User: An aspartate sits on a loop of this target, right beside another aspartate. The target is the ribosomal protein S18 acetylase RimI from Fontibacillus, and the binder is a nanobody, both numbered sequentially.

Target: MDNYLDQISCEAGLFQIRQANSNDFDLIRSLLIEAASWMGTLSFQQWKPEQFTVEEVQSYFNSRDIYILCSNHEAVGMCTIQDDDPGYWGHLNEPGYSYLHRLTLRTSYRGKNLSKEIIYWAARRSKEQNRKGLRLDTAAQNDKLNSLYQKLGFEPKGKGQKGDRHYVLYEMNSKLYNQL

Starting nanobody: QVQLQESGGGTVQPGGSLKLSCSAAPEFTLSTKTVGWFRQAPGQEREFVAGIRPGGDNTYYADSVKGRFTISRDNAMNAVYLQMNSVKAEDTAVYYCAAKDGGSFQTKEDYYQYWGQGTQVTVSS

Folding the sequences together gives this model.
Amino acid sequence: MDNYLDQISCEAGLFQIRQANSNDFDLIRSLLIEAASWMGTLSFQQWKPEQFTVEEVQSYFNSRDIYILCSNHEAVGMCTIQDDDPGYWGHLNEPGYSYLHRLTLRTSYRGKNLSKEIIYWAARRSKEQNRKGLRLDTAAQNDKLNSLYQKLGFEPKGKGQKGDRHYVLYEMNSKLYNQL
Amino acid sequence: QVQLQESGGGTVQPGGSLKLSCSAAPEFTLSTKTVGWFRQAPGQEREFVAGIRPGGDNTYYADSVKGRFTISRDNAMNAVYLQMNSVKAEDTAVYYCAAKDGGSFQTKEDYYQYWGQGTQVTVSS
């Protein structure tokens, strides 16, 4: 029995959101591997299927809340929210924020502005949980995604580097977050 | 139905120590849950005390108990413990064990799905 937390109604359709538990392990791993395989058909590949080992996915269950987006009782996407992110945020890491990661949709649901709806849902969920705000990051060179986050109301808070990867750290504008 | 069971409550002098236990039936695996301790003093709202994430020993504490209380997990015993040291009169309360799905830390009781009945701790001279 799926205990849905919320629903999203938009031009792409009607969707429900539920929280994953340990019985969803294979489903979560399959969503991530599918997304990584799809990225391999593009001009750039942020994720590779082999990175989503059993150990990697188990670490998500151990430290994150995992949410599944559903349509007609079928999983169509997911995201994770965690309460700290020292790996990316370093000295800017602050307890009490939500950090959004692993947002992905199955192929037939991409390109329909659904990611925007999930991001705003995550902000509302975070506010209900008394989190101080919603944070995320992206590669500094990804002009489209950096522009999208700023249009969605995120403000740059810093930059970071992991090896050769440069990234921008984002936090949702506090007035927008508090209005949700 | 799942029942968490607290034990180890009682009376302790100020400055003393007490260890609380939270256990569950074998079919309910605590190692896959975030477990939290909450407490409620008479006339007050239930408040978060300490939490431990799934799998290991990643912990978090309310400021009022940090440095004095230690939460720990024994997966072989399917149990979680709260070691209360340097107790104060303000620690007098009913202590509840609670569990939730997901590994993200949460202090709001509404996000915990499974609860025990509570155990009384009284700090008195």
């Amino acid at each position: 029995m799926d205990n849905y937390l919320d629903q999203i109604s938009c031009e792409a359709g009607l969707f429900q959101i539920r929280q994953a538990n340990s019985n969803d392990f294979d489903l979560i791993r399959s969503l991530l591997i599918e997304a990584a395989s799809w990225m391999g058909t593009l001009s750039f590949q942020q994720w590779k299927p082999e990175q989503f080992t059993v150990e990697e996915v188990q670490s998500y269950f151990n430290s994150r809340d995992i949410y599944i987006l559903c349509s007609n009782h079928e999983a169509v996407g997911m995201c994770t929210i965690q309460d700290d992110d020292p790996g990316y945020w370093g000295h800017l890491n602050e307890p009490g924020y939500s950090y959004l990661h692993r947002l992905t949709l199955r192929t037939s649901y991409r390109g329909k502005n659904l990611s925007k709806e999930i991001i705003y849902w995550a902000a509302r969920r975070s506010k209900e949980q008394n989190r101080k705000g919603l944070r995320l990051d992206t590669a500094a060179q990804n002009d489209k995604l950096n522009s999208l986050y700023q249009k969605l109301g995120f403000e740059p808070k810093g930059k970071g580097q992991k090896g050769d990867r440069h990234y921008v750290l984002y936090e949702m504008n506090s007035k927008l977050y508090n209005q949700l | 139905q799942v029942q968490l069971q607290e034990s180890g409550g009682g009376t302790v002098q100020p400055g003393g120590s007490l260890k609380l236990s939270c256990s569950a039936a074998p079919e309910f695996t605590l190692s896959t849950k975030t477990v939290g301790w909450f407490r409620q003093a008479p006339g007050q709202e239930r408040e978060f005390v300490a939490g431990i994430r799934p799998g290991g020993d990643n912990t978090y504490y309310a400021d009022s108990v940090k440095g004095r209380f230690t939460i720990s997990r024994d997966n072989a015993m399917n149990a979680v413990y709260l070691q209360m040291n340097s107790v104060k009169a303000e620690d007098t309360a009913v202590y509840y064990c609670a569990a939730k799905d997901g590994g993200s830390f949460q202090t709001k009781e509404d996000y915990y799905q499974y609860w025990g009945q509570g155990t009384q701790v009284t700090v008195s001279s």

How do they meet?

Advisor: All structures and binding outcomes here are predictions from modeled complexes, not measurements. That aspartate, target D83, forms a salt bridge with binder R53 in CDR2, while neighboring P54 rests on target N62. The binder's CDR3 reaches target Q19, R64, D65, D83 and the stretch from R125 to R131. The starting nanobody is the current lead.

User: Is binding diminished in the P54G+F105L variant?

Advisor: Yes, predicted binding is greatly diminished. Binder P54 lies against target N62, and the backbone of binder F105 hydrogen-bonds to target D83 and R131. With both rings gone, no reliable pose emerges, and either mutation could be responsible.

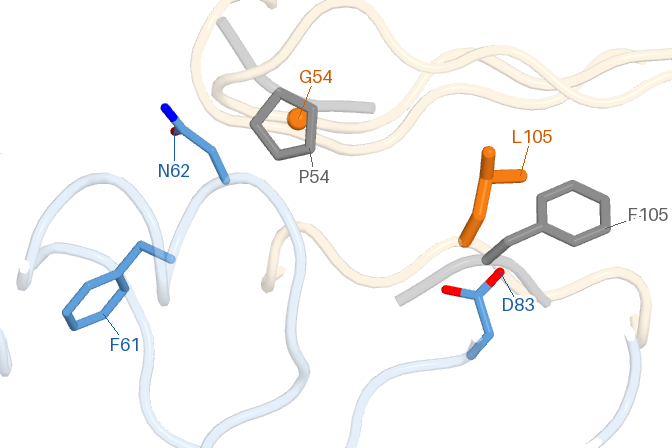
P54G+F105L on the earlier pose near F61, N62 and D83, with old side chains gray, new ones orange and target residues blue. Throughout, dashed lines are the polar contacts of just the one model drawn; some don't hold up in repeat predictions, and the text doesn't count them.

User: Does R53K+S104T help or hurt?

Advisor: It hurts, as modeled. Lysine keeps the salt bridge to target D83. In CDR3, threonine adds packing around target D65 but lacks serine's hydrogen bond to target R131. That loss may matter, though neither mutation is isolated.

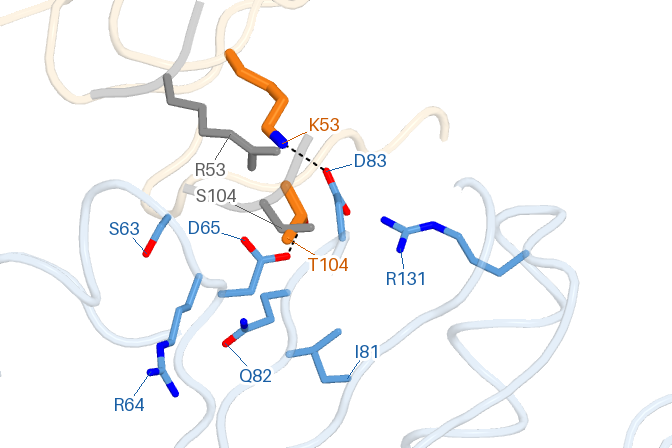
R53K+S104T beside target D65, D83 and R131.

User: Does the nanobody bind better with D101Q+G103A?

Advisor: No, it is predicted to bind about the same, so the lead stays. Both CDR3 positions keep their backbone bonds. Glutamine adds a hydrogen bond to target A20 and alanine touches target S63 and R64, perhaps offset by binder S104 releasing target R131.

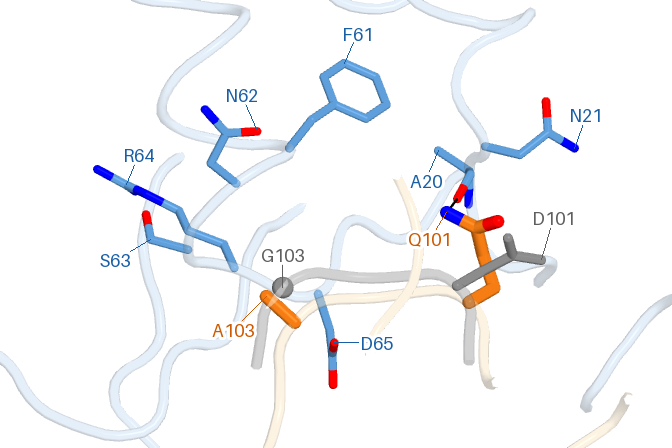
D101Q+G103A near target A20, S63 and R64.

User: Is binding diminished with D101R+K108R?

Advisor: Yes, sharply, in the prediction. Binder D101 contacts target Q19 and N21, and binder K108 bonds to the backbone of target E128. With arginines there, the nanobody cannot be placed reliably, leaving the cause open.

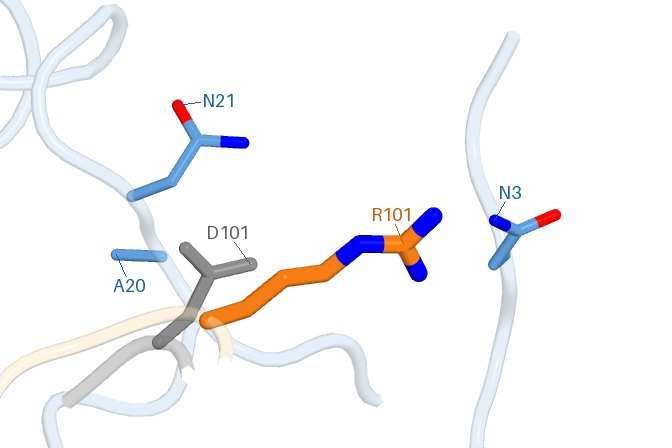
D101R on the earlier pose near target A20 and N21.

User: Does F105Y alone help or hurt?

Advisor: It is predicted to hurt badly. Only a hydroxyl is added, yet the complex becomes uncertain. Phenylalanine's hydrogen bonds to target D83 and R131 come from its backbone, so they do not explain this sensitivity.

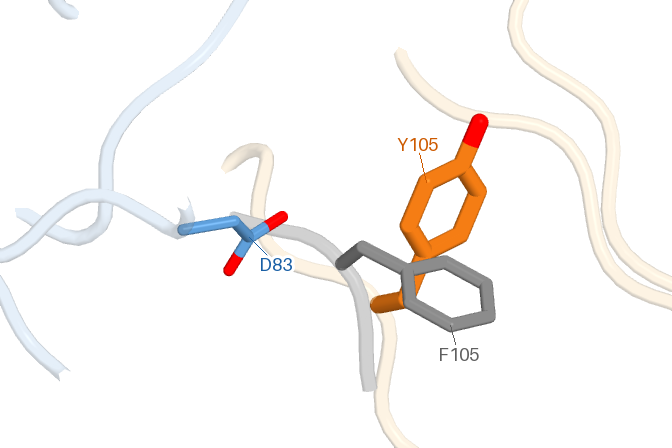
F105Y beside target D83.

User: Does it bind better with G102L+F105Y?

Advisor: No, predicted binding is worse. The nanobody adopts a different pose. Its G102 only grazes the target, whereas leucine presses on target I81, D83 and R131, and tyrosine moves over to target N62. Leucine's bulk may drive the rearrangement.

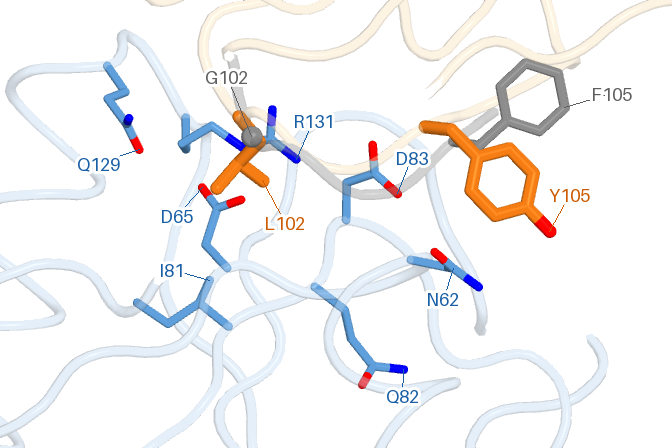
G102L+F105Y near target N62, I81, D83 and R131, with the old binder laid onto the new pose.

User: Is binding diminished with G103W+S104R?

Advisor: Yes, the predicted drop is large, with no dependable pose. Binder G103 and S104 hold their backbone against target R64 and D65. Such a close approach probably leaves too little room for this bulky pair.

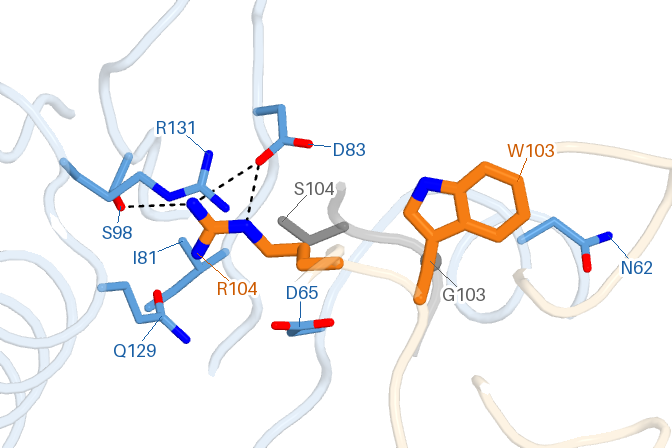
G103W+S104R near target D65, I81 and R131.

User: Does F105R+Q106E help or hurt?

Advisor: It helps in the model, and becomes the current lead. Arginine keeps the backbone bond to target D83 and adds salt bridges to D83 and D84. Glutamate only brushes target Q129, where glutamine made firmer contact. Charge pairing with the aspartates is the likely benefit, though the mutations come together.

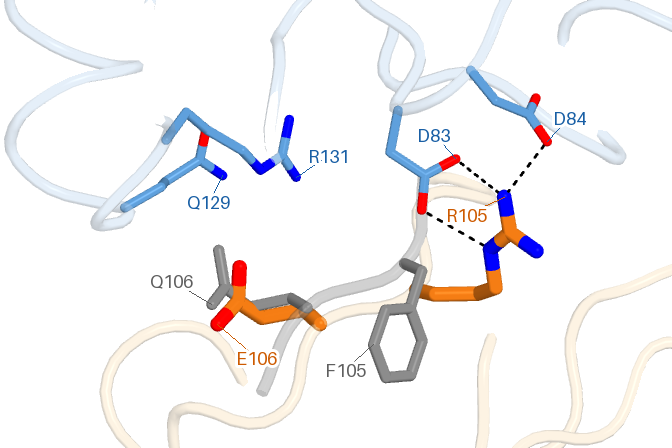
F105R+Q106E with target D83, D84, Q129 and R131.

User: Does that lead bind better with G102N?

Advisor: No, it is expected to bind far worse. Asparagine gains hydrogen bonds to target Q19, A20 and I66, but binder D101 and G103 lose backbone bonds to target Q19 and D65. As with leucine, a side chain here seems to displace the loop.

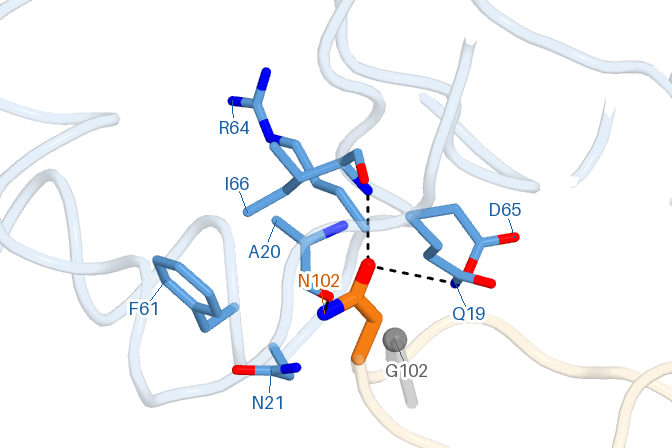
G102N among target Q19, A20, D65 and I66.

User: Is binding diminished with D101N+R105A?

Advisor: Yes, heavily, by prediction. Backbone bonds to target Q19 and D83 survive, but asparagine loses the contact with target N21, and alanine cannot form salt bridges to D83 and D84. The missing charge is a plausible cause, though not isolated.

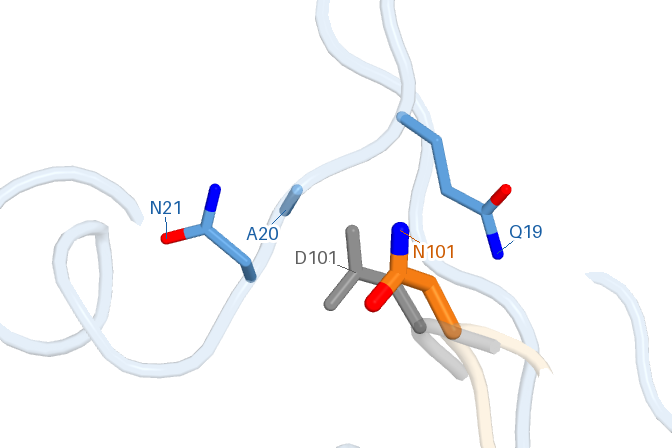
D101N near target Q19, A20 and N21.

User: Does G55Y+K108Q help or hurt?

Advisor: It is predicted to help, and both mutations join the current lead. In CDR2, tyrosine skims target N62 much as glycine does. Glutamine trades lysine's bond to the backbone of target E128 for hydrogen bonds to Q129 and N130. These suggest a better polar fit, although tyrosine may also contribute.

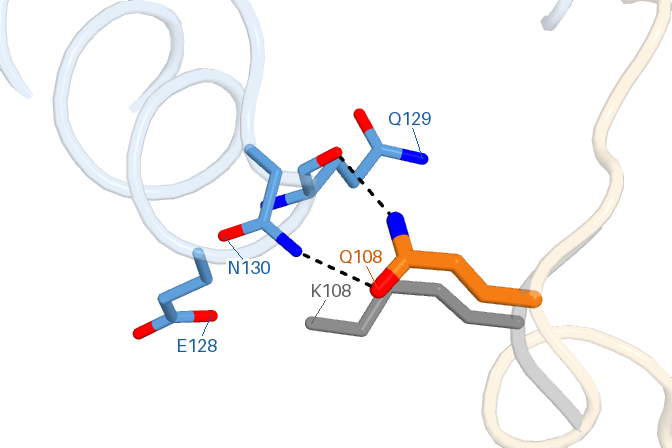
K108Q beside target E128, Q129 and N130.

User: Does it bind better with R53H?

Advisor: No, far worse in the model. In the lead, arginine engages target S63 and D83. Shorter, mostly neutral histidine finds no lasting partner, and binder R105 also loses its salt bridges, so the disturbance appears to spread to CDR3.

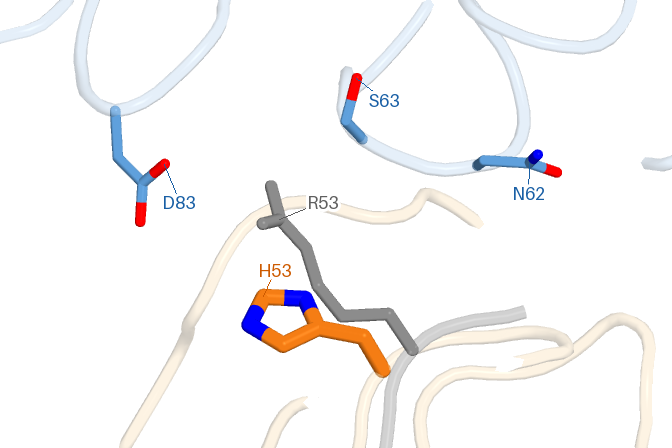
R53H near target N62, S63 and D83.

User: Is binding diminished with D101N+R105G?

Advisor: Yes, predicted binding falls steeply, and no pose is trustworthy. Glycine removes the side chain pairing with target D83 and D84 and may loosen the loop. Asparagine again comes along, next to target Q19 and N21, so their effects remain entangled.

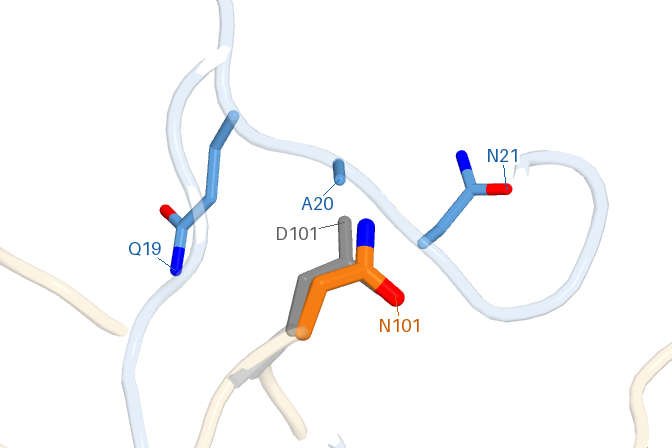
D101N on the earlier pose near target Q19, A20 and N21.

User: Does R105Y+E106T help or hurt?

Advisor: It hurts greatly in the prediction, leaving the placement unresolved. Binder E106 hardly engages target Q129 and R131, so suspicion falls on tyrosine, which cannot replace arginine's charge and also fares poorly in F105Y.

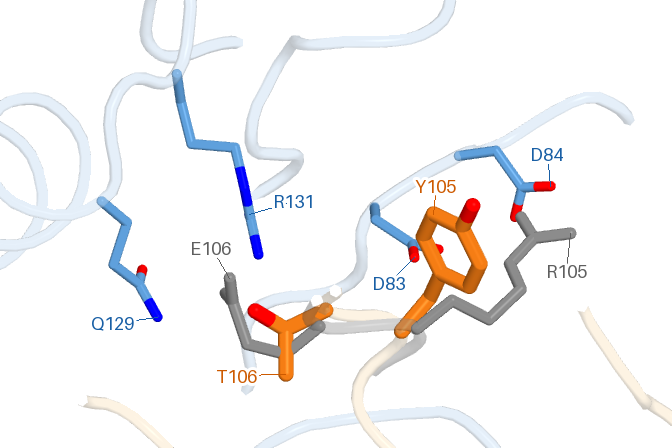
R105Y+E106T on the earlier pose near target D83, D84, Q129 and R131.

User: Does it bind better with R53Y+Y111F?

Advisor: No, modeled binding is worse. Binder Y53 hydrogen-bonds to target D83, but the salt bridges from positions 53 and 105 vanish. In CDR3, phenylalanine still lies against target R125 and Q129 but loses tyrosine's bonds to the E128 and Q129 backbone. Either change could cost.

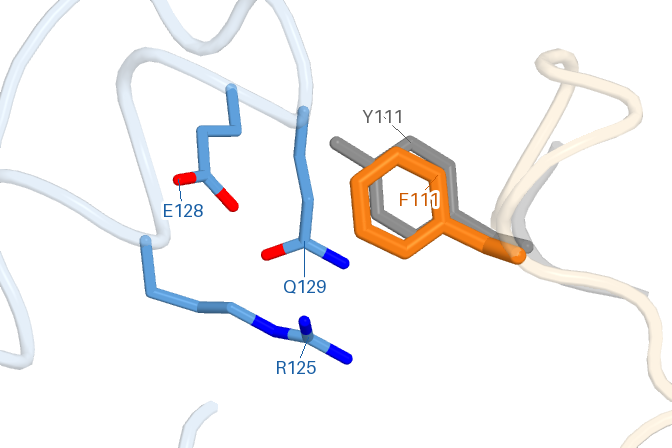
Y111F against target R125, E128 and Q129.

User: Is binding diminished with R53G?

Advisor: Yes, markedly, as computed. Glycine gives up target S63 and D83 and merely grazes N62. Binder P54 and Y55 pick up target F61, while binder D101 and R105 lose backbone bonds, suggesting that the nanobody slips without an anchoring side chain here.

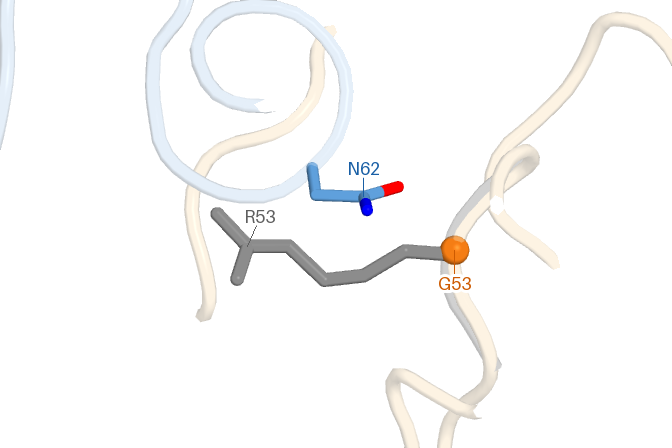
R53G near target N62, with the old binder laid onto the new pose.

User: Does R53N help or hurt?

Advisor: It helps, by prediction, and is carried forward. Asparagine gives up the D83 salt bridge and hydrogen-bonds to both backbone and side chain of target N62. Binder Y55 and D57 bond to N62 too, while R105 retains the aspartates. A short amide apparently organizes CDR2 around N62, making a positive charge here unnecessary.

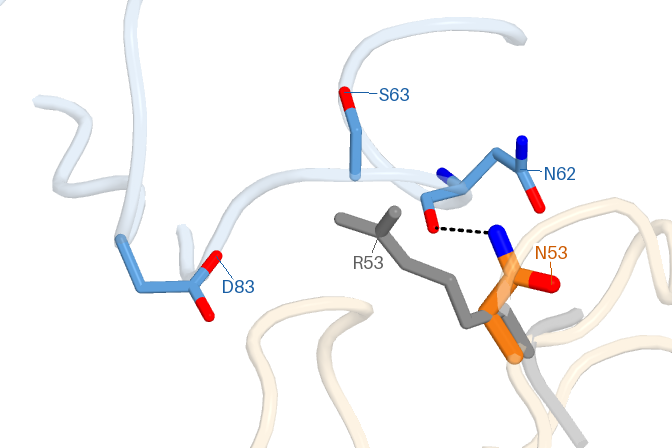
R53N with target N62, S63 and D83.

User: Which design comes out best overall?

Advisor: The one carrying R53N+G55Y+F105R+Q106E+K108Q. It is predicted to bind far better than the start, with a confidently modeled interface.

Final nanobody: QVQLQESGGGTVQPGGSLKLSCSAAPEFTLSTKTVGWFRQAPGQEREFVAGINPYGDNTYYADSVKGRFTISRDNAMNAVYLQMNSVKAEDTAVYYCAAKDGGSRETQEDYYQYWGQGTQVTVSS

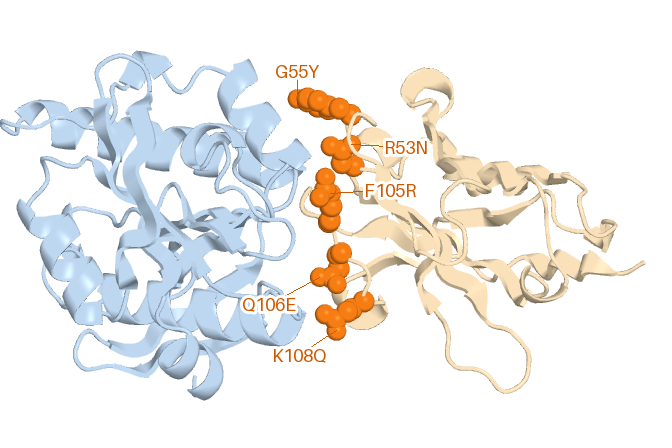
The whole final complex, target pale blue and binder pale orange, with side chains that differ from the start as orange spheres.

User: What does this target want from a binder?

Advisor: The predictions favor a largely polar interface. Binder R105 supplies positive charge for target D83 and D84, and K100 does so for D65. Asparagine at 53, supported by Y55 and D57, surrounds target N62 with hydrogen bonds. Glycine at 102 and small residues at 103 and 104 let the backbone approach target R64 and D65. Q108 and Y111 offer hydrogen bonds and packing around target E128 and Q129, though neither is tested alone.

The predictions disfavor leucine or asparagine at 102, combined bulk at 103 and 104, variants that remove R105, and histidine or glycine at 53. Extra contacts seem worth little when they cost CDR3 its backbone hydrogen bonds.